Side-chain swaps in a minibinder against a DUF2513 domain-containing protein

The target was a DUF2513 domain-containing protein from Bacteroidota.

Target sequence: MTKKFEDIDLKIEKLVFLLNAEEGNPGIYELTWELGSFDLAIEDKYKIARIILTEILQEDLVILEKYKDLTLNERVEIINKKEIDNLLNNPVSWYPCNEILSISLTDKGIEYLNIEMPKYRDRISERLDNR

Starting binder sequence: HLTLRQQAAIKAHEVVKKFKKAYDELMRLLAEGGDEDAIEAVQEEIEELEEEFAEIGDEFMAKEKIQDRENMAGDHPIYQRYFGPNN

The two are predicted to dock like this:
Amino acid sequence: MTKKFEDIDLKIEKLVFLLNAEEGNPGIYELTWELGSFDLAIEDKYKIARIILTEILQEDLVILEKYKDLTLNERVEIINKKEIDNLLNNPVSWYPCNEILSISLTDKGIEYLNIEMPKYRDRISERLDNR
Amino acid sequence: HLTLRQQAAIKAHEVVKKFKKAYDELMRLLAEGGDEDAIEAVQEEIEELEEEFAEIGDEFMAKEKIQDRENMAGDHPIYQRYFGPNN
């Protein structure tokens, strides 16, 4: 039975996305890969990833960056908030076709993690074990 | 040296190349009011490529799971901060 996206605990997945951003600079395509263990249609995984990513960007917990290529050595720009919805609704954005859209954790995002992660420590640990 | 994430994306290079070509063709067909059968065929190709990309992601996540266990057991500063004994 496919689990519907409203059954996903978005708070847990939000914290997992932010942990990914603290560990490195994930391309946004990696965020849908993070949802890969769920028994959901691919389209539903993209919808969930878009919802969570939109939320953390709107809350200034991360910034959206564009890099020249997969080496992440040359940042081309920081994406303006006005452009976020158009980019995240474009299917090409979710694949590393040329330039890479990735996220970076902000100071506010680090503070958010420090406050929220202790509240969910055991659930996050279990979630990472079940990746 | 590249991260596990970067290695997976490089492995996906041909799939992503085909996806971009198919997506560009879809946009061309839609803009020109193209044949419905051609549009459907390209959409099916895109769906297959999305599934191939997801399979590569599944392989990456399996490797990531092994890395998580090592990070939680070791002295990785991020994991120690959240999951260490003083938490």

All structures and outcomes here came from computed predictions, and none was measured.

The first mutant carried Tyr79Ala, in binder helix 3, and was predicted to bind about as well as the starting design. Tyr79 had rested against target Glu23 and hydrogen-bonded to it, whereas alanine made no lasting contact. Binder Asp68 and Met72 also stopped packing against target Arg131 and Ser125, respectively. These contacts seemed dispensable, and the starting design remained the parent sequence, the best so far.

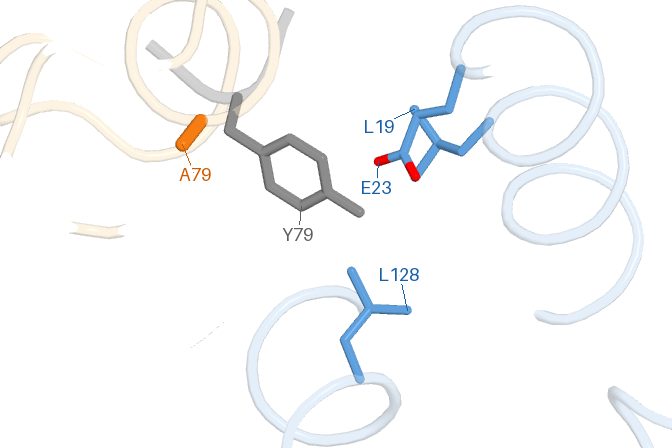
Tyr79Ala near target Leu19, Glu23 and Leu128, with the old side chain in gray, the new one in orange and target residues in blue. In every panel, a dashed line is a polar contact in that particular model; a bond that most other predictions lack is treated as absent in the text.

Gln6Thr in helix 1 and Gly57Tyr in helix 2, made together, greatly weakened predicted binding. Gln6 had touched target Leu70 and hydrogen-bonded to its backbone, while Gly57 had only grazed target Trp33. The mutant could not be placed reliably on the target. A tyrosine ring may have found no room where glycine had been, but the loss could not be assigned to either swap alone. Neither was kept.

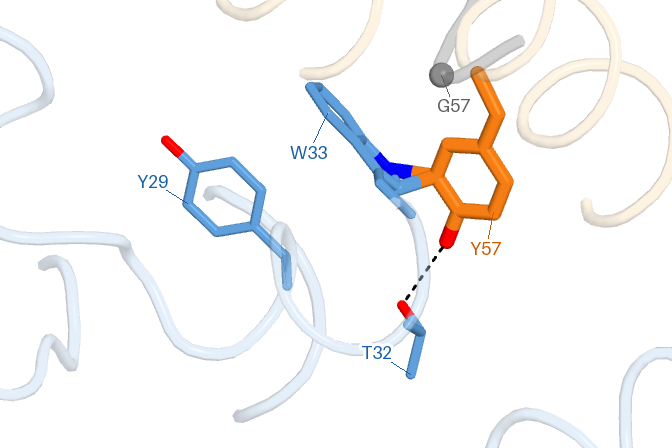
Gly57Tyr with target Tyr29, Thr32 and Trp33.

The Asp58Asn mutant was expected to bind about as strongly as the parent sequence. Both side chains at this helix 2 position merely brushed target Gly36, so the negative charge appeared to matter little. Asp58 stayed.

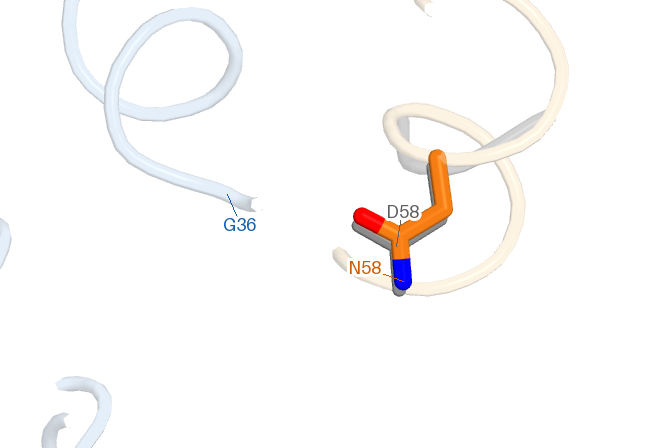
Asp58Asn beside target Gly36.

For Phe53Gly, in helix 2, the comparison with the parent sequence predicted far weaker binding. Phe53 had nestled among target Tyr29, Trp33, Tyr95 and Pro96, a cluster of rings well suited to an aromatic partner. With glycine there was no dependable model of the complex. Removing the ring probably emptied a central hydrophobic site, and glycine may also have loosened the helix. The swap was dropped.

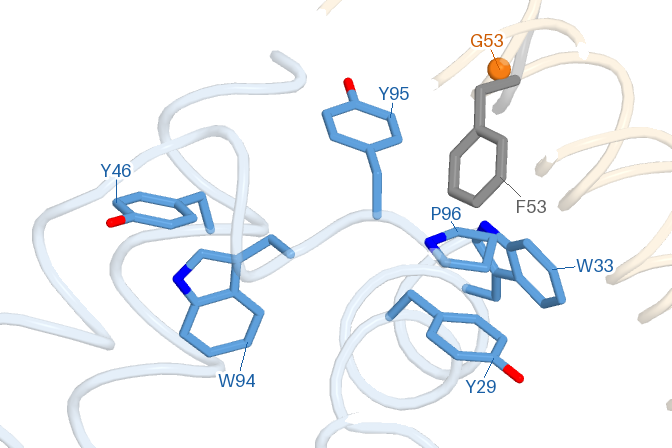
Phe53Gly among target Tyr29, Trp33, Tyr95 and Pro96.

Asn87Met, at the binder's C-terminus, had essentially no effect on predicted binding. Asn87 had lain against target Arg121 and hydrogen-bonded to it through the binder backbone, while methionine made only glancing contact. The tail apparently contributed little, and the parent sequence stood.

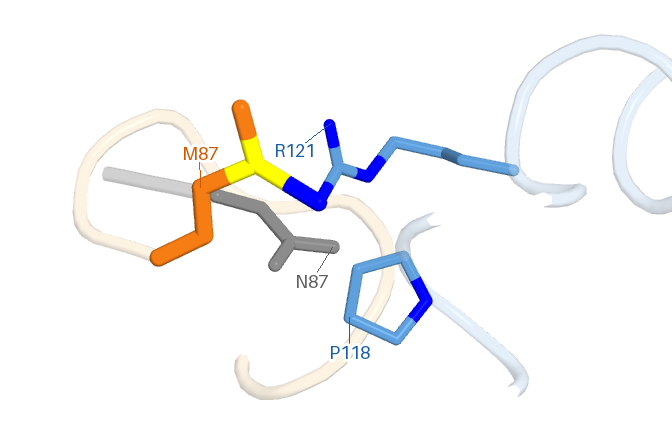
Asn87Met near target Pro118 and Arg121.

The Ala9Lys mutant, altered in helix 1, was modelled as binding about as strongly as the parent sequence. Ala9 had fitted against target Tyr29 and Leu70, and lysine instead hydrogen-bonded to the backbone of target Asn25. Binder Arg5, His13 and Asp68 gained packing, but binder Phe19 and Lys20 lost touch with target Val92, as did binder Tyr23 with target Pro91. Gains and losses may have cancelled, and the swap was not kept.

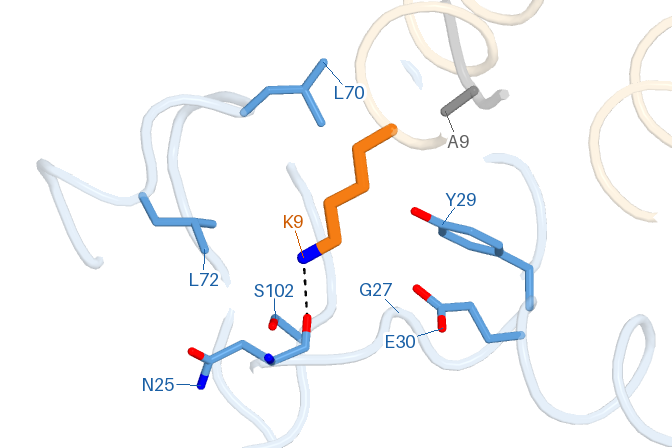
Ala9Lys with target Asn25, Tyr29, Glu30 and Leu70.

Set against the parent sequence, the Ala9Arg mutant was predicted to bind more weakly. Arginine also reached the backbone of target Asn25, adding a salt bridge to target Glu30 and packing against target Leu72. However, alanine's contacts were gone, binder Phe19 and Lys20 again left target Val92, and Lys20 also left target Cys97. The bulky guanidinium group may have disturbed the seating of helix 1, though the contacts did not clearly explain why lysine had fared better. Ala9 stayed.

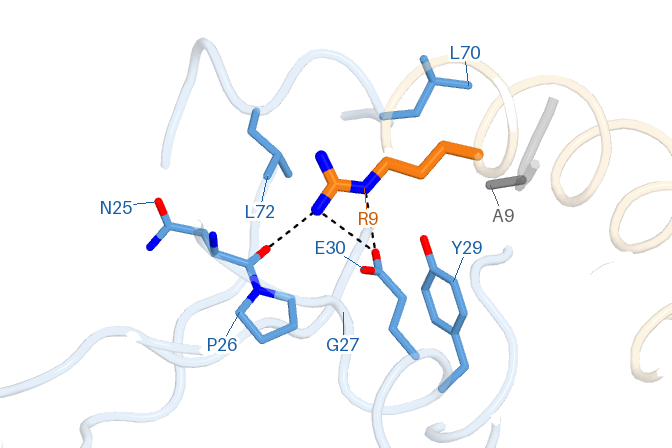
Ala9Arg with target Asn25, Tyr29, Glu30, Leu70 and Leu72.

Asn87His left computed binding about where it was. Histidine still leaned on target Arg121, but the backbone hydrogen bond was absent. Like methionine, it suggested that the last residue was a tolerant position, and it was not carried forward.

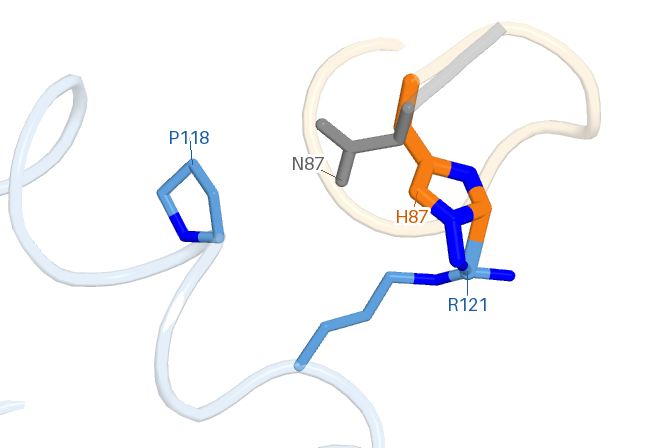
Asn87His beside target Pro118 and Arg121.

The Met72Arg mutant was expected to bind about as tightly as the parent sequence. Met72, in helix 2, had touched target Ser125, whereas arginine lay along target Leu128 and formed a salt bridge with target Asp129. Charged groups must shed water to pair, which may have offset the new attraction. Met72 was retained.

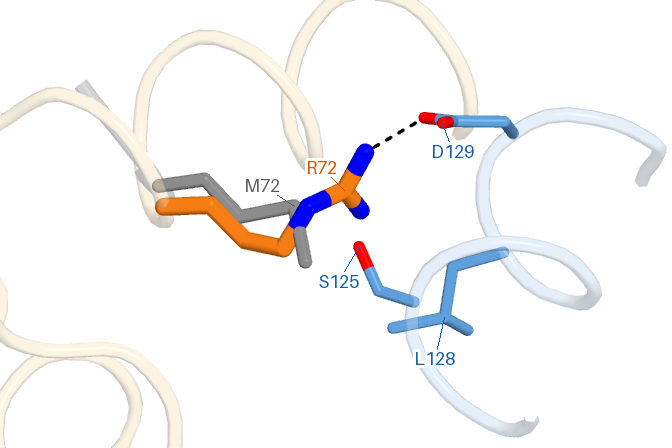
Met72Arg with target Ser125, Leu128 and Asp129.

For Arg5His, in helix 1, the prediction was tighter binding than with the parent sequence. Arg5 had made a hydrogen bond to target Asn20 and a salt bridge to target Glu30. Histidine kept only the packing against Glu30, so the contacts did not explain the gain. This mutant became the parent sequence.

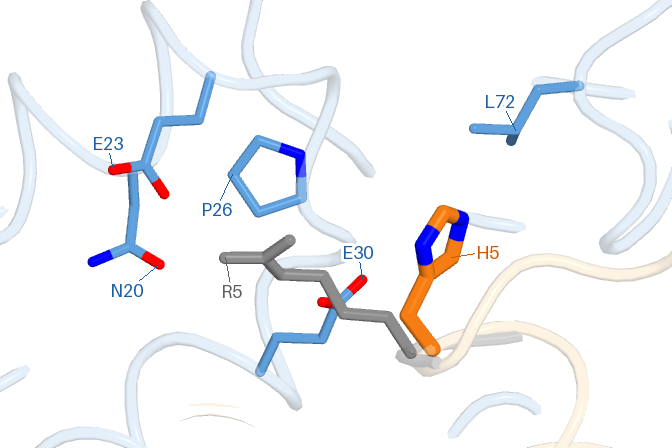
Arg5His near target Asn20, Glu23, Pro26 and Glu30.

Tyr82Gly, in helix 3, made little difference to predicted binding. The tyrosine had packed against target Leu19, Glu22, Leu113 and Met117 and hydrogen-bonded to Glu22, while glycine just skimmed target Arg121. Nearby contacts rearranged: binder His76 met target Glu23 and binder Arg81 hydrogen-bonded to target Asn114, while binder Met61 and Glu64 lost interactions with target Arg131. This end of the binder seemed able to resettle after losing even a well-packed ring. Tyr82 stayed.

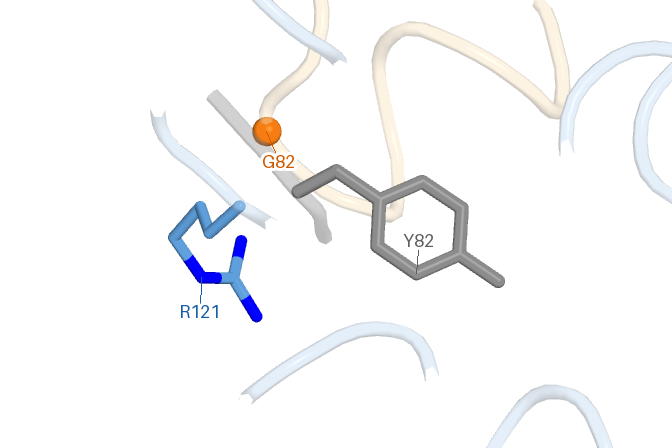
Tyr82Gly near target Arg121, with the old binder laid onto the new pose.

The Ile78Arg mutant, also altered in helix 3, was modelled as binding about as strongly as the parent sequence. Isoleucine had touched target Glu22, and arginine instead formed a salt bridge with target Glu23. Binder Tyr79 lost its own hold on Glu23, and binder Tyr82 came away from target Leu113. One partner for that glutamate had apparently just replaced another, and the swap was set aside.

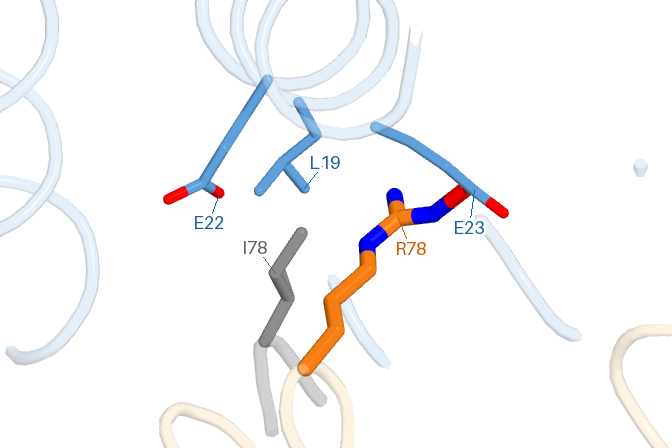
Ile78Arg with target Leu19, Glu22 and Glu23.

Compared with the parent sequence, the Gln6Trp mutant was predicted to bind far more weakly. Glutamine had sat against target Leu70 and hydrogen-bonded to its backbone, but tryptophan gave no trustworthy bound arrangement to inspect. The large, rigid ring may have fitted poorly where a slender, flexible side chain had lain. The earlier mutant with branched threonine here was consistent with that reading, although its second swap confounded it. Gln6 was kept.

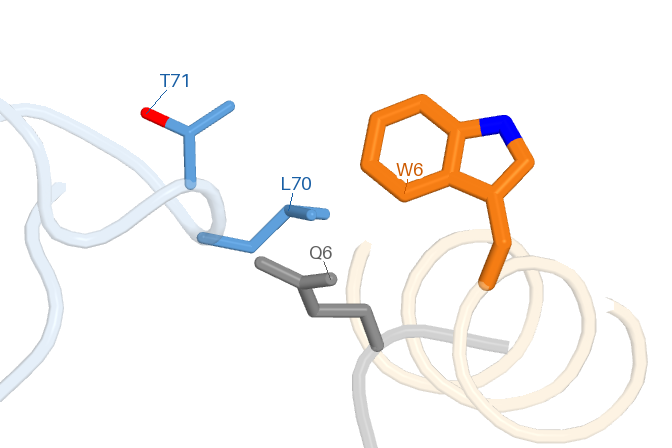
Gln6Trp beside target Leu70 and Thr71, with the mutant laid onto the earlier design's pose.

Phe53Ile sharply weakened predicted binding. Isoleucine still reached target Tyr95 but no longer met target Tyr29, Trp33 or Pro96, and new packing between binder Val16 and target Tyr95 did not make up for it. Together with the glycine result, this suggested that hydrophobicity alone was insufficient and that the site needed the reach and flat face of a ring. Phe53 stayed.

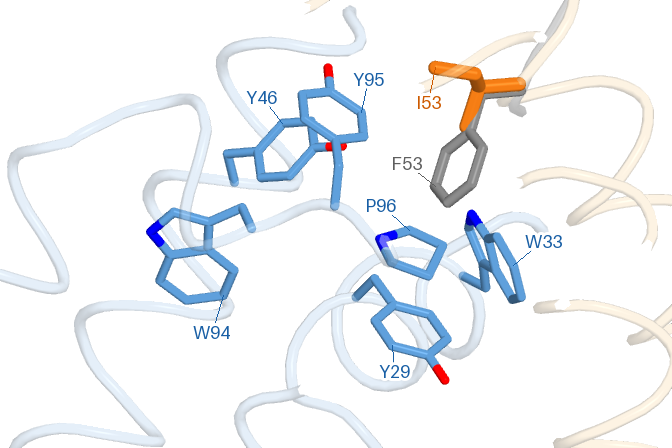
Phe53Ile among target Tyr29, Trp33, Tyr95 and Pro96.

The Val16Gly mutant, altered in helix 1, was expected to bind more strongly than the parent sequence. Valine had pressed against target Pro96 and Cys97, while glycine only brushed these and target Tyr95. Binder Ala12 now reached target Trp33, and binder His13 reached target Leu70 and Cys97. Removing the branched side chain may have let the helix settle closer, outweighing glycine's usual cost to helix stability. The gain came despite losing the hydrogen bond from binder Gln6 to target Leu70 and the salt bridge from binder Glu64 to target Arg131. Gly16 joined His5 in the parent sequence.

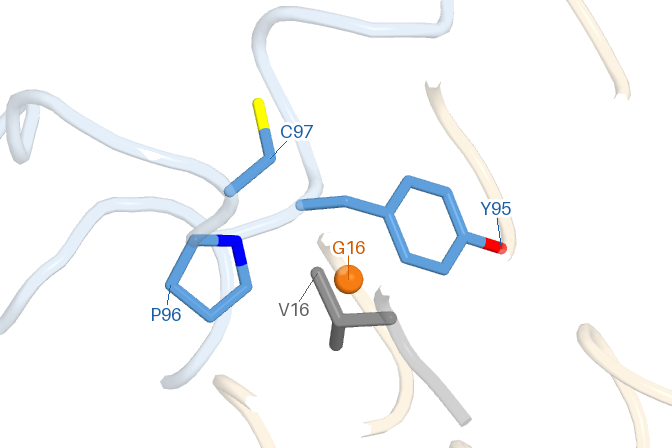
Val16Gly with target Tyr95, Pro96 and Cys97.

The Phe60Tyr mutant and the parent sequence were predicted to bind about equally. Either ring at this helix 2 position lay against target Trp33, and the added hydroxyl found no target partner. Phe60 was retained.

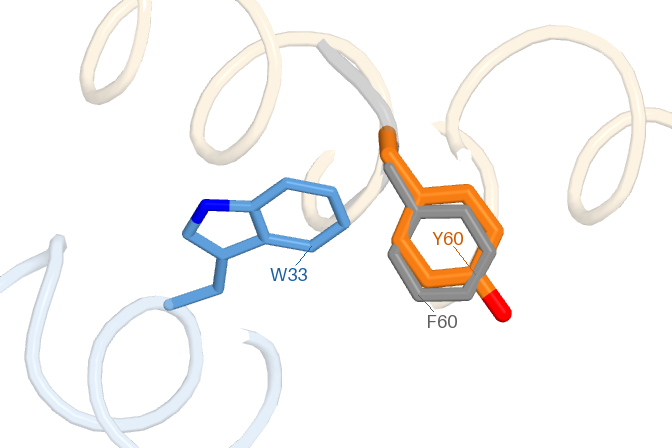
Phe60Tyr beside target Trp33.

His5Arg in helix 1 and Glu64Lys in helix 2, made together, improved predicted binding. In the parent sequence, His5 had packed against target Glu30 and hydrogen-bonded to it, while Glu64 had no stable partner. The restored arginine formed salt bridges with target Glu23 and Glu30 and lay along target Asn25 and Pro26. Lys64 hydrogen-bonded to target Asn20 and packed against target Arg131 despite their shared positive charge. Binder His13 gained a hydrogen bond to the backbone of target Cys97, and the backbone of binder Phe53 gained one to target Trp33, while binder Ile78 and Tyr79 lost interactions with target Glu23.

In the starting design, binder Glu64 had sat close to the similarly charged target Glu23, so reversing its charge may have suited this acidic patch. Arginine at position 5 had earlier fared worse than histidine, hinting that its value depended on its surroundings, but neither swap was tested alone in this background. Both were carried forward.

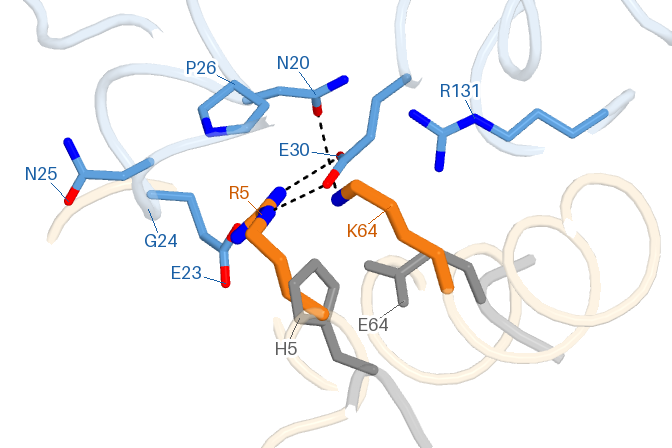
His5Arg and Glu64Lys with target Asn20, Glu23, Asn25, Pro26, Glu30 and Arg131.

That mutant was the best design overall, with a confidently modelled interface and far better predicted binding than the start. Because position 5 had returned to arginine, it differed from the start only by Val16Gly and Glu64Lys.

Final binder sequence: HLTLRQQAAIKAHEVGKKFKKAYDELMRLLAEGGDEDAIEAVQEEIEELEEEFAEIGDEFMAKKKIQDRENMAGDHPIYQRYFGPNN

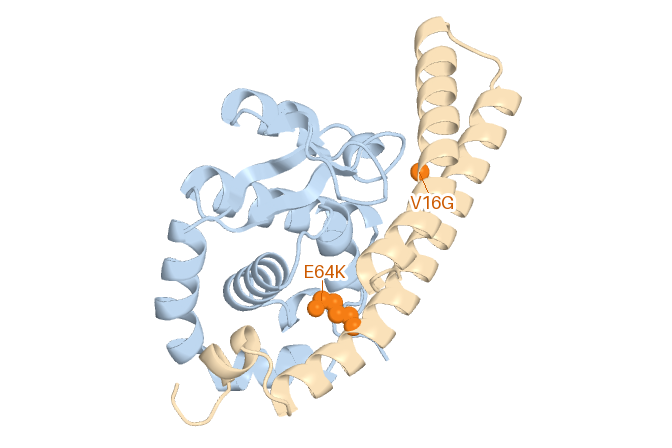
The whole final complex, with the target in pale blue, the binder in pale orange and the side chains that differ from the start as orange spheres.

Most clearly, the predictions favored phenylalanine at binder position 53, seated among target Tyr29, Trp33, Tyr95 and Pro96, with either phenylalanine or tyrosine at position 60 against Trp33. Along binder helix 1 they favored glutamine at 6, alanine at 9 (with lysine tolerated) and glycine at 16, which apparently let the helix lie close to the target loops bearing Leu70 and Cys97. Facing target Asn20, Glu23 and Glu30, they favored the positively charged binder pair Arg5 and Lys64.

The changes to avoid, by these predictions, were a small or branched aliphatic residue at binder position 53, tryptophan at 6, arginine at 9, and threonine at 6 combined with tyrosine at 57. Binder positions 58, 72, 78, 79, 82 and 87 each tolerated the swaps tried, and new salt bridges from 72 and 78 brought no predicted gain. Predicted binding seemed to depend more on the fit of helices 1 and 2 around the target's aromatic cluster than on any side chain tested in helix 3 or the tail.